# Dressing an antibody for a basic protein surface

The target was the protein component of ribonuclease P, from a Verrucomicrobiota bacterium; the sequence may be one domain of it. In bacteria, this protein helps an RNA enzyme trim precursor tRNAs.

Target sequence: MSQNFKRSVRLLKKVEFQEVKKSSNKTRSLYFWGQARVLPSTCLPKLGIITTRRLGPAHERNRARRLVRELFRKNILKIQNGTSLIILPRKNILDSTYKTLEAEFIAFLGKLQTLK

The binder was an antibody Fv, a paired heavy-chain and light-chain variable domain. Residues are numbered sequentially along each chain, not by an antibody scheme.

Starting design: VH: DVQLQESGPSLVKPSQTLSLTCSVTGDSVSRYEWSWIRKFPGNRLEYMGYVDELDLTFYNPSLKSRISITRDTSKNQYYLDLNSVTTEDTATYYCANGLLSYWGQGTLVTVSA VL: DIVLTQSPATLSVTPGNSVSLSCRASQSIYFALHWYQQKSHESPRLLIKYADILESGIPSRFRGRGRGTRFRLSINSVETEDFGMYFCQQTFGNLLTFGGGTKLEIK

Co-folded model of the target and the binder:
């Protein structure tokens, strides 16, 4: 099974983002802001990433997006099917090891009640 | 690399406002979260709250609306104001980064008439 | 509020022996449990983050385990500089909370 960040697991449409943003299921940690919707479905989880200019210059925003994609890709099989997830990375993500970020990401998904 | 240092009075009278300053070097208070924690006599630690890079705050509900945490990015400092103190607010006060990986040295504040 | 209960309150040990300290959470906090050491007249020092990740610069004789509600800190072959207070702390809840501490003292 591929861990690549394929188009089929991206939250691509404005309507898809808006549907997740209606959910009251949201939380914050030192590394992420996040919001999720879980529907009864066999579809793989989908991810949308939002970075704002407050995070930093473009190369830092791109690195943050890449880190979140990697966290999602490596852990997608731990996430409930039918989950749509929006992640806003915080700047702390850039100054942390992958091992630390992955441990927090798993706890974060648990807080959002999105883990299998 | 990151260093934090608390400063302020060591003695405060009941009903007054406890005001402390945290001076930060090696990083900027314009980024991330910056926290206050206190340690009561008897070794109980209590998280008080934070201010973040957007001036959003979180406060421990037990402190209700007595607490205010603010920052001054031009001085690279952030502040604790705790209103209407009682002797139960006697503690060692620490500033720390949001990850609680860097702590100041701590400052003992005694609330006594 | 997420309550962290540490046991024992005090642990007496002869240097060279190994010890294990417990922390129990009132609800599942997954891996979001961290361990701190505080020696007399010092600020807290982060030892272990996210249950089992050793902080940089911390000796490998310190080891963390656990997930969910039950966590342990082990110290293999306690050294004289290890005496002091140990606190667990969680970052799962909106309010960060600490355990009541375990005092490690010389026997």
């Amino acid at each position: 099974m591929s861990q690549n960040f394929k188009r089929s697991v991206r939250l691509l449409k404005k309507v898809e983002f808006q549907e997740v943003k209606k959910s009251s299921n949201k939380t914050r940690s030192l590394y992420f802001w996040g919001q999720a919707r879980v529907l009864p479905s066999t579809c793989l989880p989908k991810l949308g990433i939002i970075t704002t200019r407050r995070l930093g210059p473009a190369h830092e925003r791109n690195r943050a997006r890449r880190l979140v994609r990697e966290l999602f890709r490596k852990n997608i099989l731990k996430i409930q099917n039918g989950t749509s997830l929006i992640i806003l990375p915080r700047k702390n993500i850039l100054d942390s090891t992958y091992k630390t970020l992955e441990a927090e990401f798993i706890a974060f998904l648990g807080k959002l009640q999105t883990l299998k | 690399d990151v260093q934090l240092q608390e400063s302020g009075p060591s003695l405060v009278k009941p009903s007054q406002t406890l005001s402390l300053t945290c001076s930060v070097t090696g990083d900027s208070v314009s980024r991330y979260e910056w926290s206050w924690i206190r340690k009561f006599p008897g070794n109980r630690l209590e998280y008080m709250g934070y201010v973040d890079e957007l001036d959003l705050t979180f406060y421990n509900p037990s402190l209700k609306s007595r607490i205010s945490i603010t920052r001054d990015t031009s001085k690279n400092q952030y502040y604790l104001d705790l209103n209407s103190v009682t002797t139960e607010d006697t503690a060692t006060y620490y500033c720390a980064n949001g990850l609680l990986s860097y702590w100041g040295q701590g400052t003992l504040v005694t609330v006594s008439a | 509020d997420i309550v962290l209960t540490q046991s024992p309150a005090t642990l007496s040990v002869t240097p060279g022996n190994s010890v294990s300290l417990s922390c129990r959470a009132s609800q599942s906090i997954y891996f979001a449990l961290h361990w701190y050491q505080q020696k007399s007249h010092e600020s807290p020092r982060l030892l272990i983050k996210y249950a089992d990740i050793l902080e940089s610069g911390i000796p490998s004789r310190f080891r963390g385990r656990g997930r969910g509600t039950r966590f342990r800190l082990s110290i293999n072959s306690v050294e004289t500089e290890d005496f002091g207070m140990y606190f667990c702390q969680q970052t799962f809840g909106n309010l960060l909370t600490f355990g009541g501490g375990t005092k490690l003292e010389i026997k």

Every structure and outcome below was computed, not measured, so experiments might tell a different story.

In the starting pose, the heavy chain brought acidic residues to a basic patch: Glu33 and Asp52 formed salt bridges with the target's Arg28 and Arg90, and Glu53 paired with Arg90. Heavy-chain Arg31 sat near the target's Lys91, a like charge, while Leu99 rested against the target's Leu30 and Tyr31. The light chain covered a helical stretch, with Tyr30 against the target's Ala107, Gly110 and Leu115, and Tyr50 against Thr100, Ala103 and Glu104.

## Heavy-chain D52I with G98K

The first candidate changed two heavy-chain loop residues. Asp52 had formed salt bridges with the target's Arg28 and Arg90; Gly98 made only slight contact with Leu30. The pair was expected to be a much weaker binder, and the starting design remained the running best. The model gave no trustworthy placement, so new contacts could not be read. Ile52 cannot pair with arginines as Asp52 did, which may have contributed, but the two changes were not separated.

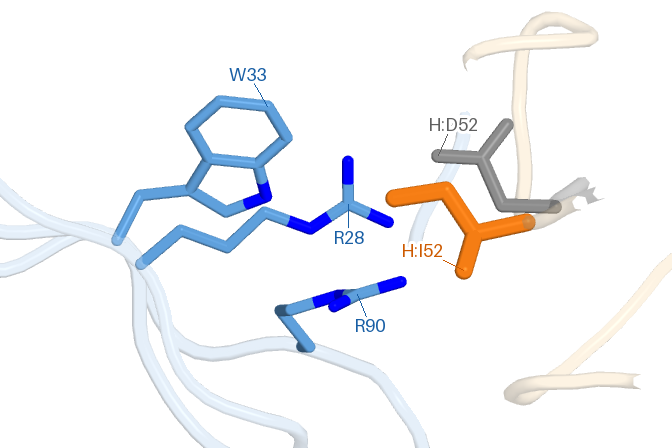
Heavy-chain D52I laid onto the earlier design's pose, old side chain gray and new one orange, near the target's Arg28, Trp33 and Arg90 in blue. Only one of the repeated predictions is pictured each time, with dashes for its possible hydrogen bonds; only those that persist from model to model count as bonds in the text.

## Heavy-chain Y50T

Heavy-chain Tyr50 made light contact with the target's Arg28. Replacing it with threonine left the score essentially level, and the change was not carried forward. Thr50 had no steady contact with the target. Small gains elsewhere, including heavy-chain Leu99 against the target's Asn92, came with the loss of Glu33's contact with Leu30. Tyr50 probably had little to lose in this pose.

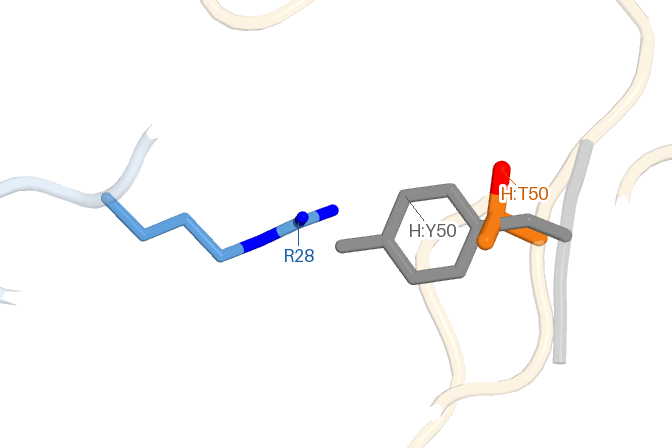
Heavy-chain Y50T beside the target's Arg28.

## Heavy-chain L99S

Leu99, in the third heavy-chain loop, lay against the target's Leu30 and Tyr31. Serine is smaller and polar. By the score, this candidate was neither superior nor inferior to any meaningful degree, so the running best stood. Ser99 kept only a faint contact with Leu30. The contacts don't explain why losing the leucine's packing cost so little.

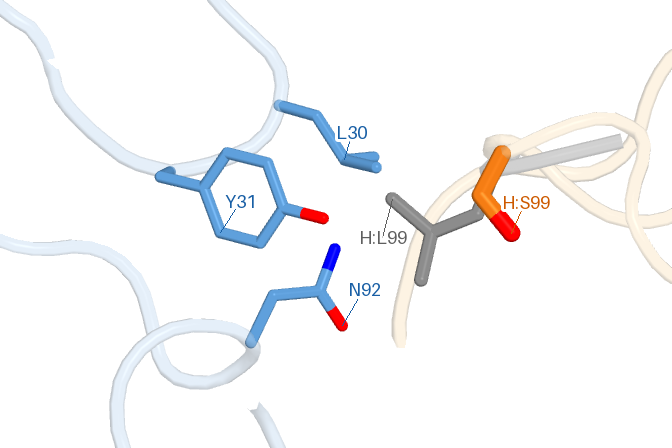
Heavy-chain L99S near the target's Leu30, Tyr31 and Asn92.

## Heavy-chain Y32R

Heavy-chain Tyr32 touched the target's Lys91 and Asn92 and hydrogen-bonded to Asp95. Arginine brought a positive charge to the same spot. This candidate was superior by the score and became the new running best. Arg32 formed a salt bridge with Asp95 and a hydrogen bond to Asn92, though it also sat near the like-charged Lys91. The neighboring Arg31 gained a salt bridge with the target's Glu60. The likely reason is that a charged partner suits Asp95 better than a neutral one.

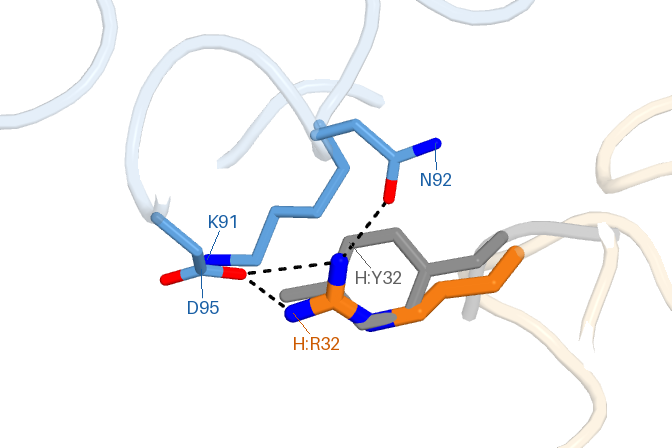
Heavy-chain Y32R near the target's Lys91, Asn92 and Asp95.

## Heavy-chain R31D with light-chain N94E

In the running best, heavy-chain Arg31 reached the target's Glu60 and the backbone of Leu55 but also crowded the like-charged Lys91. Light-chain Asn94 made slight contact with the target's Lys111. Changing both to acids gave a candidate expected to be a stronger binder, and both changes were carried forward. Asp31 formed a salt bridge with Lys91, while light-chain Glu94 had no steady contact. Swapping a like charge for an opposite one at Lys91 probably helped, but Glu94's share is unknown.

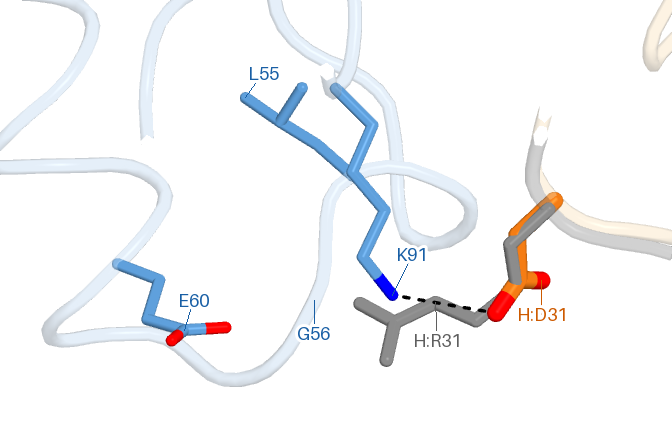
Heavy-chain R31D near the target's Leu55, Gly56, Glu60 and Lys91.

## Light-chain Y50W with I53V

Light-chain Tyr50 lay against the target's Tyr31, Thr100, Ala103 and Glu104, with a hydrogen bond to Glu104. Nearby, Ile53 covered Lys99 and Thr100. With tryptophan and valine in their places, the candidate was far inferior by the score and was set aside. Trp50 kept the packing but not the hydrogen bond, and the smaller Val53 kept Lys99 but not Thr100. Either loss could have mattered, and the pair cannot say which.

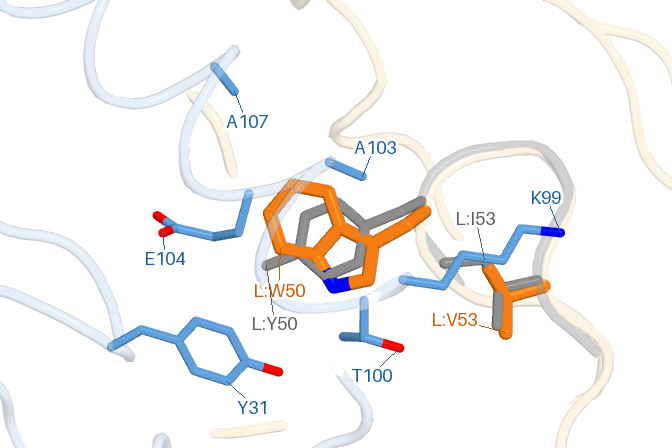
Light-chain Y50W and I53V near the target's Tyr31, Lys99, Thr100, Ala103, Glu104 and Ala107.

## Heavy-chain E33I

Heavy-chain Glu33 held salt bridges with both Arg28 and Arg90 of the target. This single change put a greasy isoleucine there. The model expected a much weaker binder, and Glu33 stayed. Ile33 did lie against Leu30 and Arg90, and heavy-chain Asp52 picked up a salt bridge with Arg90, but neither made up the difference. The plainest inference is that two arginines need a negative charge at this position.

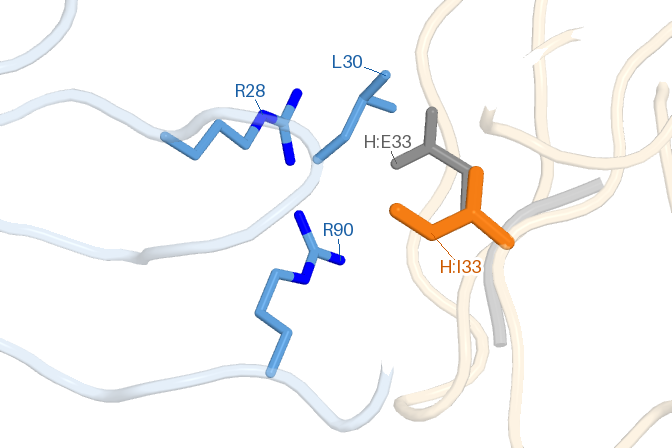
Heavy-chain E33I near the target's Arg28, Leu30 and Arg90.

## Heavy-chain L99I

By now heavy-chain Leu99 touched the target's Leu30, Tyr31 and Asn92. Isoleucine is the same size and just as greasy. The predicted difference was negligible, and the running best was unchanged. Ile99 touched the same three residues, which fits so conservative a swap.

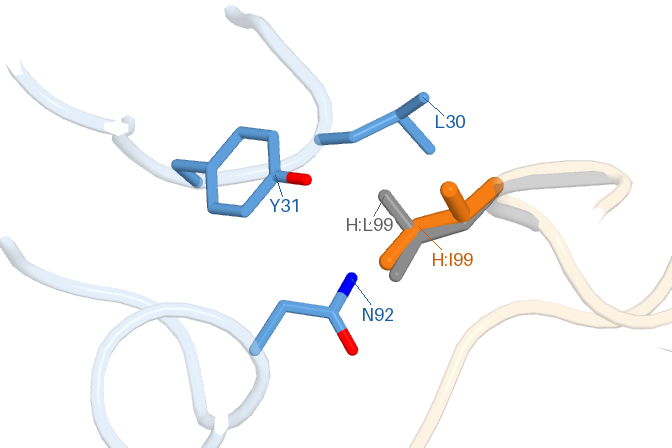
Heavy-chain L99I near the target's Leu30, Tyr31 and Asn92.

## Heavy-chain D31L with Y50E

This candidate changed Asp31, which paired with the target's Lys91, and Tyr50, which now both packed against Arg28 and hydrogen-bonded to it. It was expected to be a weaker binder, so neither change was kept. Leu31 still touched Lys91 but, being uncharged, lost the salt bridge. Glu50 gained one with Arg28, just as heavy-chain Glu33 lost its own to that arginine. The loss of charge pairing at Lys91 is a likely part of the cost, though the two changes came together.

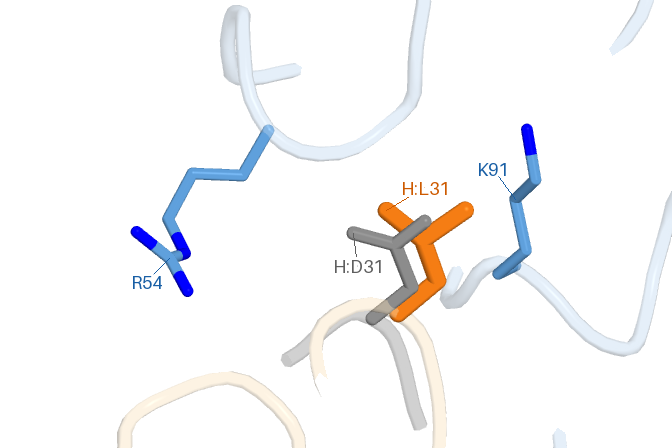
Heavy-chain D31L near the target's Arg54 and Lys91.

## Heavy-chain R32H with light-chain Y50H

Here both chains received a histidine. Heavy-chain Arg32 had its salt bridge with the target's Asp95 and hydrogen bond to Asn92; light-chain Tyr50 had its broad contact and hydrogen bond to Glu104. The result was far inferior by the score, and the running best held. Heavy-chain His32 touched only Lys91. Light-chain His50 kept the hydrogen bond but, of the packing, only Ala103. Both sites lost contacts, so the blame cannot be divided.

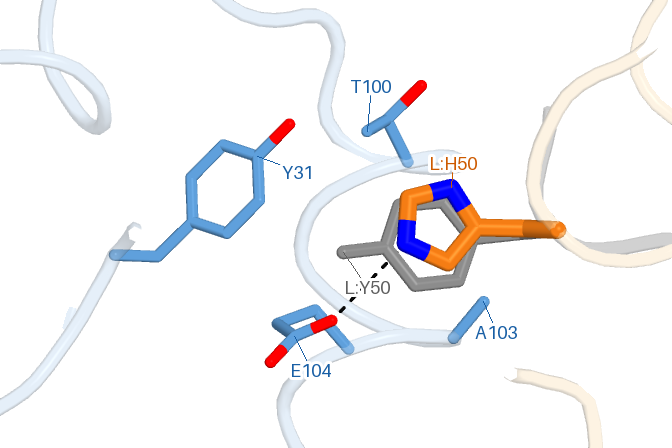
Light-chain Y50H near the target's Tyr31, Thr100, Ala103 and Glu104.

## Heavy-chain Y50L with L99N

Tyr50 was still engaged with the target's Arg28, and Leu99 with Leu30, Tyr31 and Asn92. Leucine and asparagine replaced them, in that order. A much weaker binder was predicted, and the pair was dropped. Leu50 retained a trace of contact with Arg28 and Asn99 held only Leu30, while heavy-chain Arg32 lost its packing on Lys91. Leucine cannot form the hydrogen bond tyrosine made, a possible contributor.

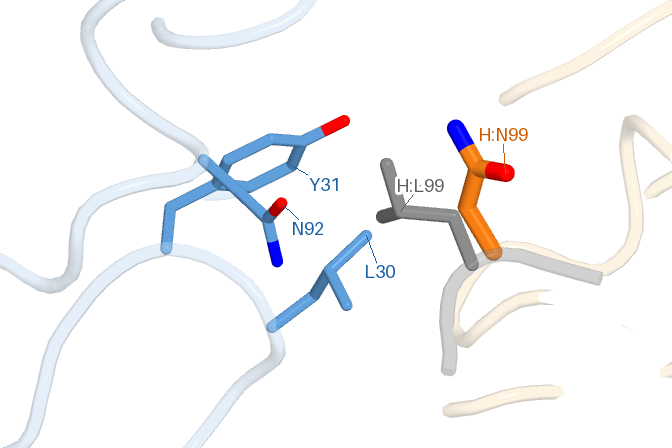
Heavy-chain L99N near the target's Leu30, Tyr31 and Asn92.

## Heavy-chain T57I with light-chain T91S

Heavy-chain Thr57 had no steady contact with the target, and light-chain Thr91 only grazed Leu30, Glu104 and Lys111. The changes left predicted binding about where it was, and they were not adopted. Ile57 remained without contact, and Ser91 still brushed Lys111. Neither site appears to carry much of the interface.

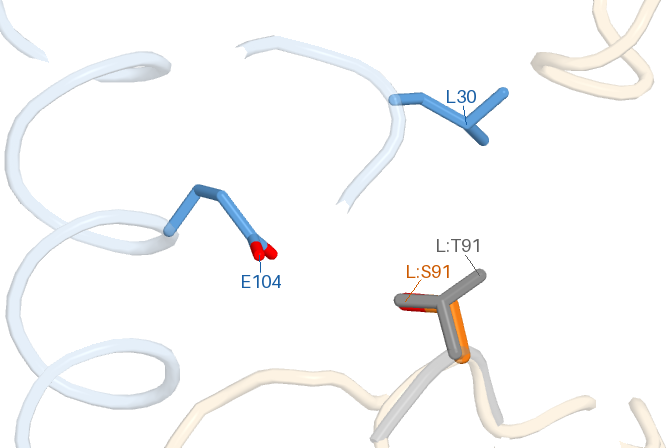
Light-chain T91S near the target's Leu30 and Glu104.

## Heavy-chain R32Q with light-chain I53L

Glutamine replaced heavy-chain Arg32, the partner of the target's Asp95 and Asn92, and leucine replaced light-chain Ile53, which covered Lys99 and Thr100. The candidate was inferior by a wide margin on the score, and the running best stood. Gln32 kept the hydrogen bond to Asn92 but not the salt bridge, as expected of a neutral side chain. Leu53 preserved both of its contacts, so suspicion falls more on position 32, without proof.

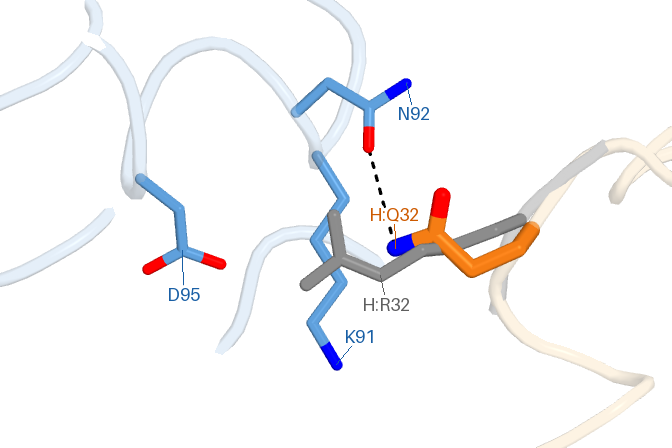
Heavy-chain R32Q near the target's Lys91, Asn92 and Asp95.

## Heavy-chain R32Y with L99N

This candidate returned heavy-chain position 32 to its original tyrosine, giving up the salt bridge with the target's Asp95, and put asparagine at 99, where leucine touched Leu30, Tyr31 and Asn92. It was expected to be a much weaker binder and went no further. The model was not confident of any pose, so there are no new contacts to interpret. Losing the charge opposite Asp95 may have hurt, but Asn99 clouds the reading.

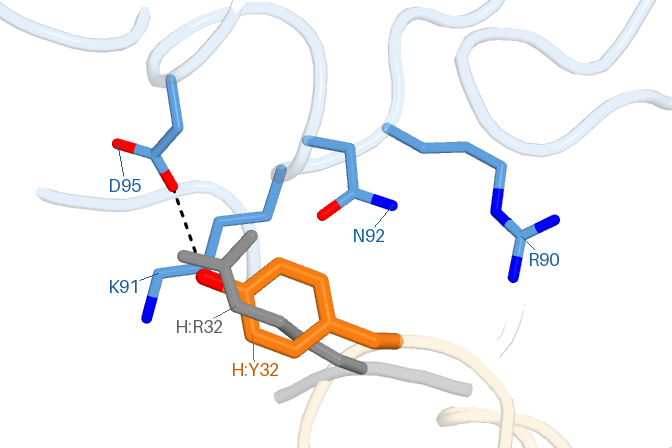
Heavy-chain R32Y near the target's Arg90, Lys91, Asn92 and Asp95.

## Heavy-chain E33Y with light-chain Y50K

Heavy-chain Glu33 still bridged the target's Arg28 and Arg90, and light-chain Tyr50 still spanned Tyr31, Thr100, Ala103 and Glu104. Tyrosine and lysine took their places. By the score the candidate was far inferior, and both original residues stayed. Again no reliable pose emerged. Tyr33 lacks the negative charge that had paired with the arginines, a plausible part of the loss.

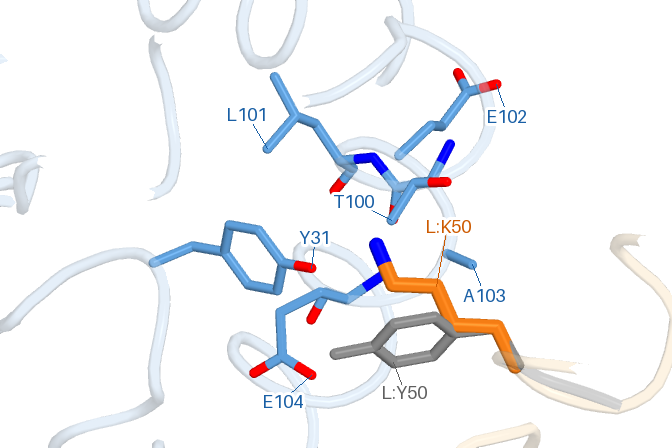
Light-chain Y50K laid onto the earlier design's pose, near the target's Tyr31, Thr100, Leu101, Glu102, Ala103 and Glu104.

## Light-chain Y30S with K49V

Light-chain Tyr30 lay against the target's Ala107, Gly110 and Leu115, while the framework residue Lys49 only skimmed Thr100. With serine and valine there, much weaker binding was predicted, and the running best was kept. Ser30 was left with a slight touch on Ala107, and Val49 behaved like the lysine. Light-chain Tyr50, Ile53 and Phe92 each lost a contact too. Serine is probably too small to replace tyrosine's packing.

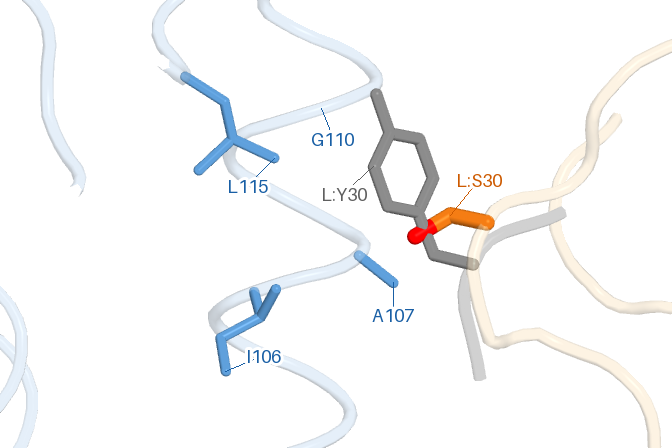
Light-chain Y30S near the target's Ile106, Ala107, Gly110 and Leu115.

## Light-chain I29V with F31R

Light-chain Ile29 had no steady contact, and Phe31 only lightly touched the target's Ala103 and Ile106. Valine and arginine replaced them. This candidate was superior by the score and became the running best, with both changes carried forward. Yet Val29 still had no steady contact, and Arg31 kept just a light touch on Ala103. The contacts don't explain the gain.

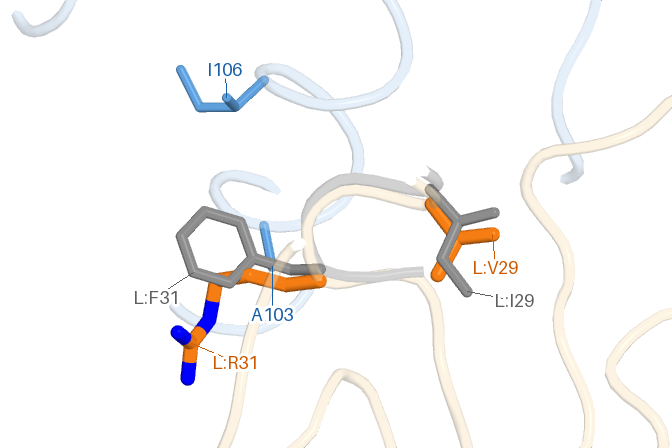
Light-chain F31R and I29V near the target's Ala103 and Ile106.

## Heavy-chain D52E with light-chain F92I

Heavy-chain Asp52 now made only slight contact with the target's Trp33 and Arg90. Light-chain Phe92 packed against Ala107 and Lys111, and its backbone hydrogen-bonded to Lys111. The paired change was expected to be a weaker binder and was not kept. Glu52 and Ile92 reproduced the old contacts, though heavy-chain Glu53 lost its backbone hydrogen bond to the target's Arg54. That leaves the drop largely unexplained.

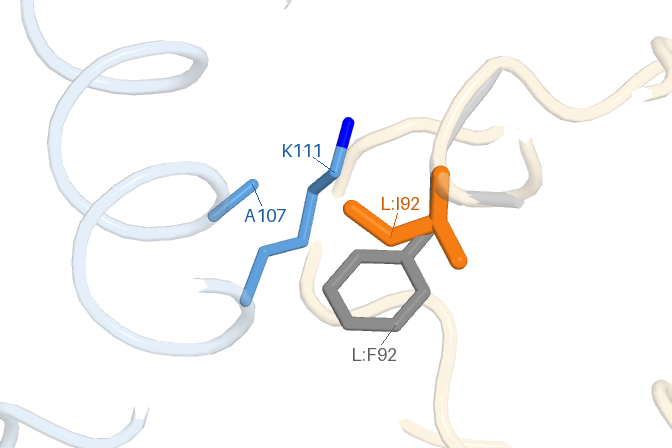
Light-chain F92I near the target's Ala107 and Lys111.

## The overall best

The best design was the candidate carrying heavy-chain R31D and Y32R with light-chain I29V, F31R and N94E. It was predicted to bind far more strongly than the starting design, with a confidently modeled interface.

Final design: VH: DVQLQESGPSLVKPSQTLSLTCSVTGDSVSDREWSWIRKFPGNRLEYMGYVDELDLTFYNPSLKSRISITRDTSKNQYYLDLNSVTTEDTATYYCANGLLSYWGQGTLVTVSA VL: DIVLTQSPATLSVTPGNSVSLSCRASQSVYRALHWYQQKSHESPRLLIKYADILESGIPSRFRGRGRGTRFRLSINSVETEDFGMYFCQQTFGELLTFGGGTKLEIK

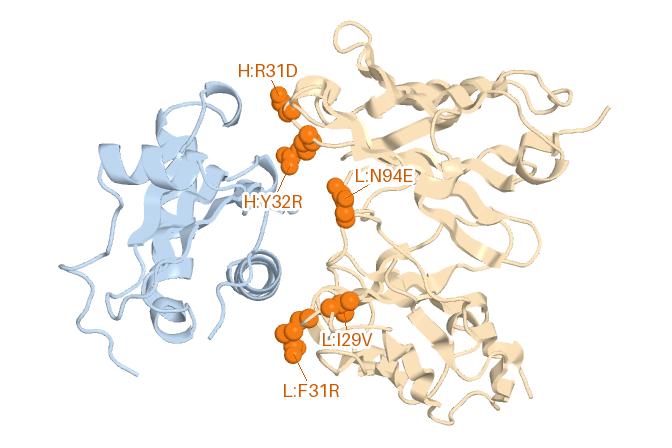
The whole final complex, target pale blue and binder pale orange, with the side chains that differ from the start as orange spheres.

## What this target wants from a binder

The predictions favor matching charges residue by residue. Heavy-chain position 33 wants an acid for the target's Arg28 and Arg90: isoleucine alone was costly, and tyrosine failed in a pair. Position 31 favors aspartate facing Lys91, and position 32 favors arginine facing Asp95 and Asn92. Tyrosine was weaker there in a direct comparison, while histidine and glutamine failed only alongside other changes.

On the light chain, the predictions favor aromatic tyrosines at 30 and 50. The first packs against Ala107, Gly110 and Leu115; the second combines packing with a hydrogen bond to Glu104. Tryptophan, histidine and lysine all lost out at 50, though never alone. A greasy residue at 53, against Lys99 and Thr100, and Phe92 are also worth keeping, on less certain evidence.

Heavy-chain 99 tolerated serine and isoleucine, while asparagine appeared only in losing pairs. Above all, the predictions advise against removing charges that pair with the target, or shrinking the light-chain tyrosines.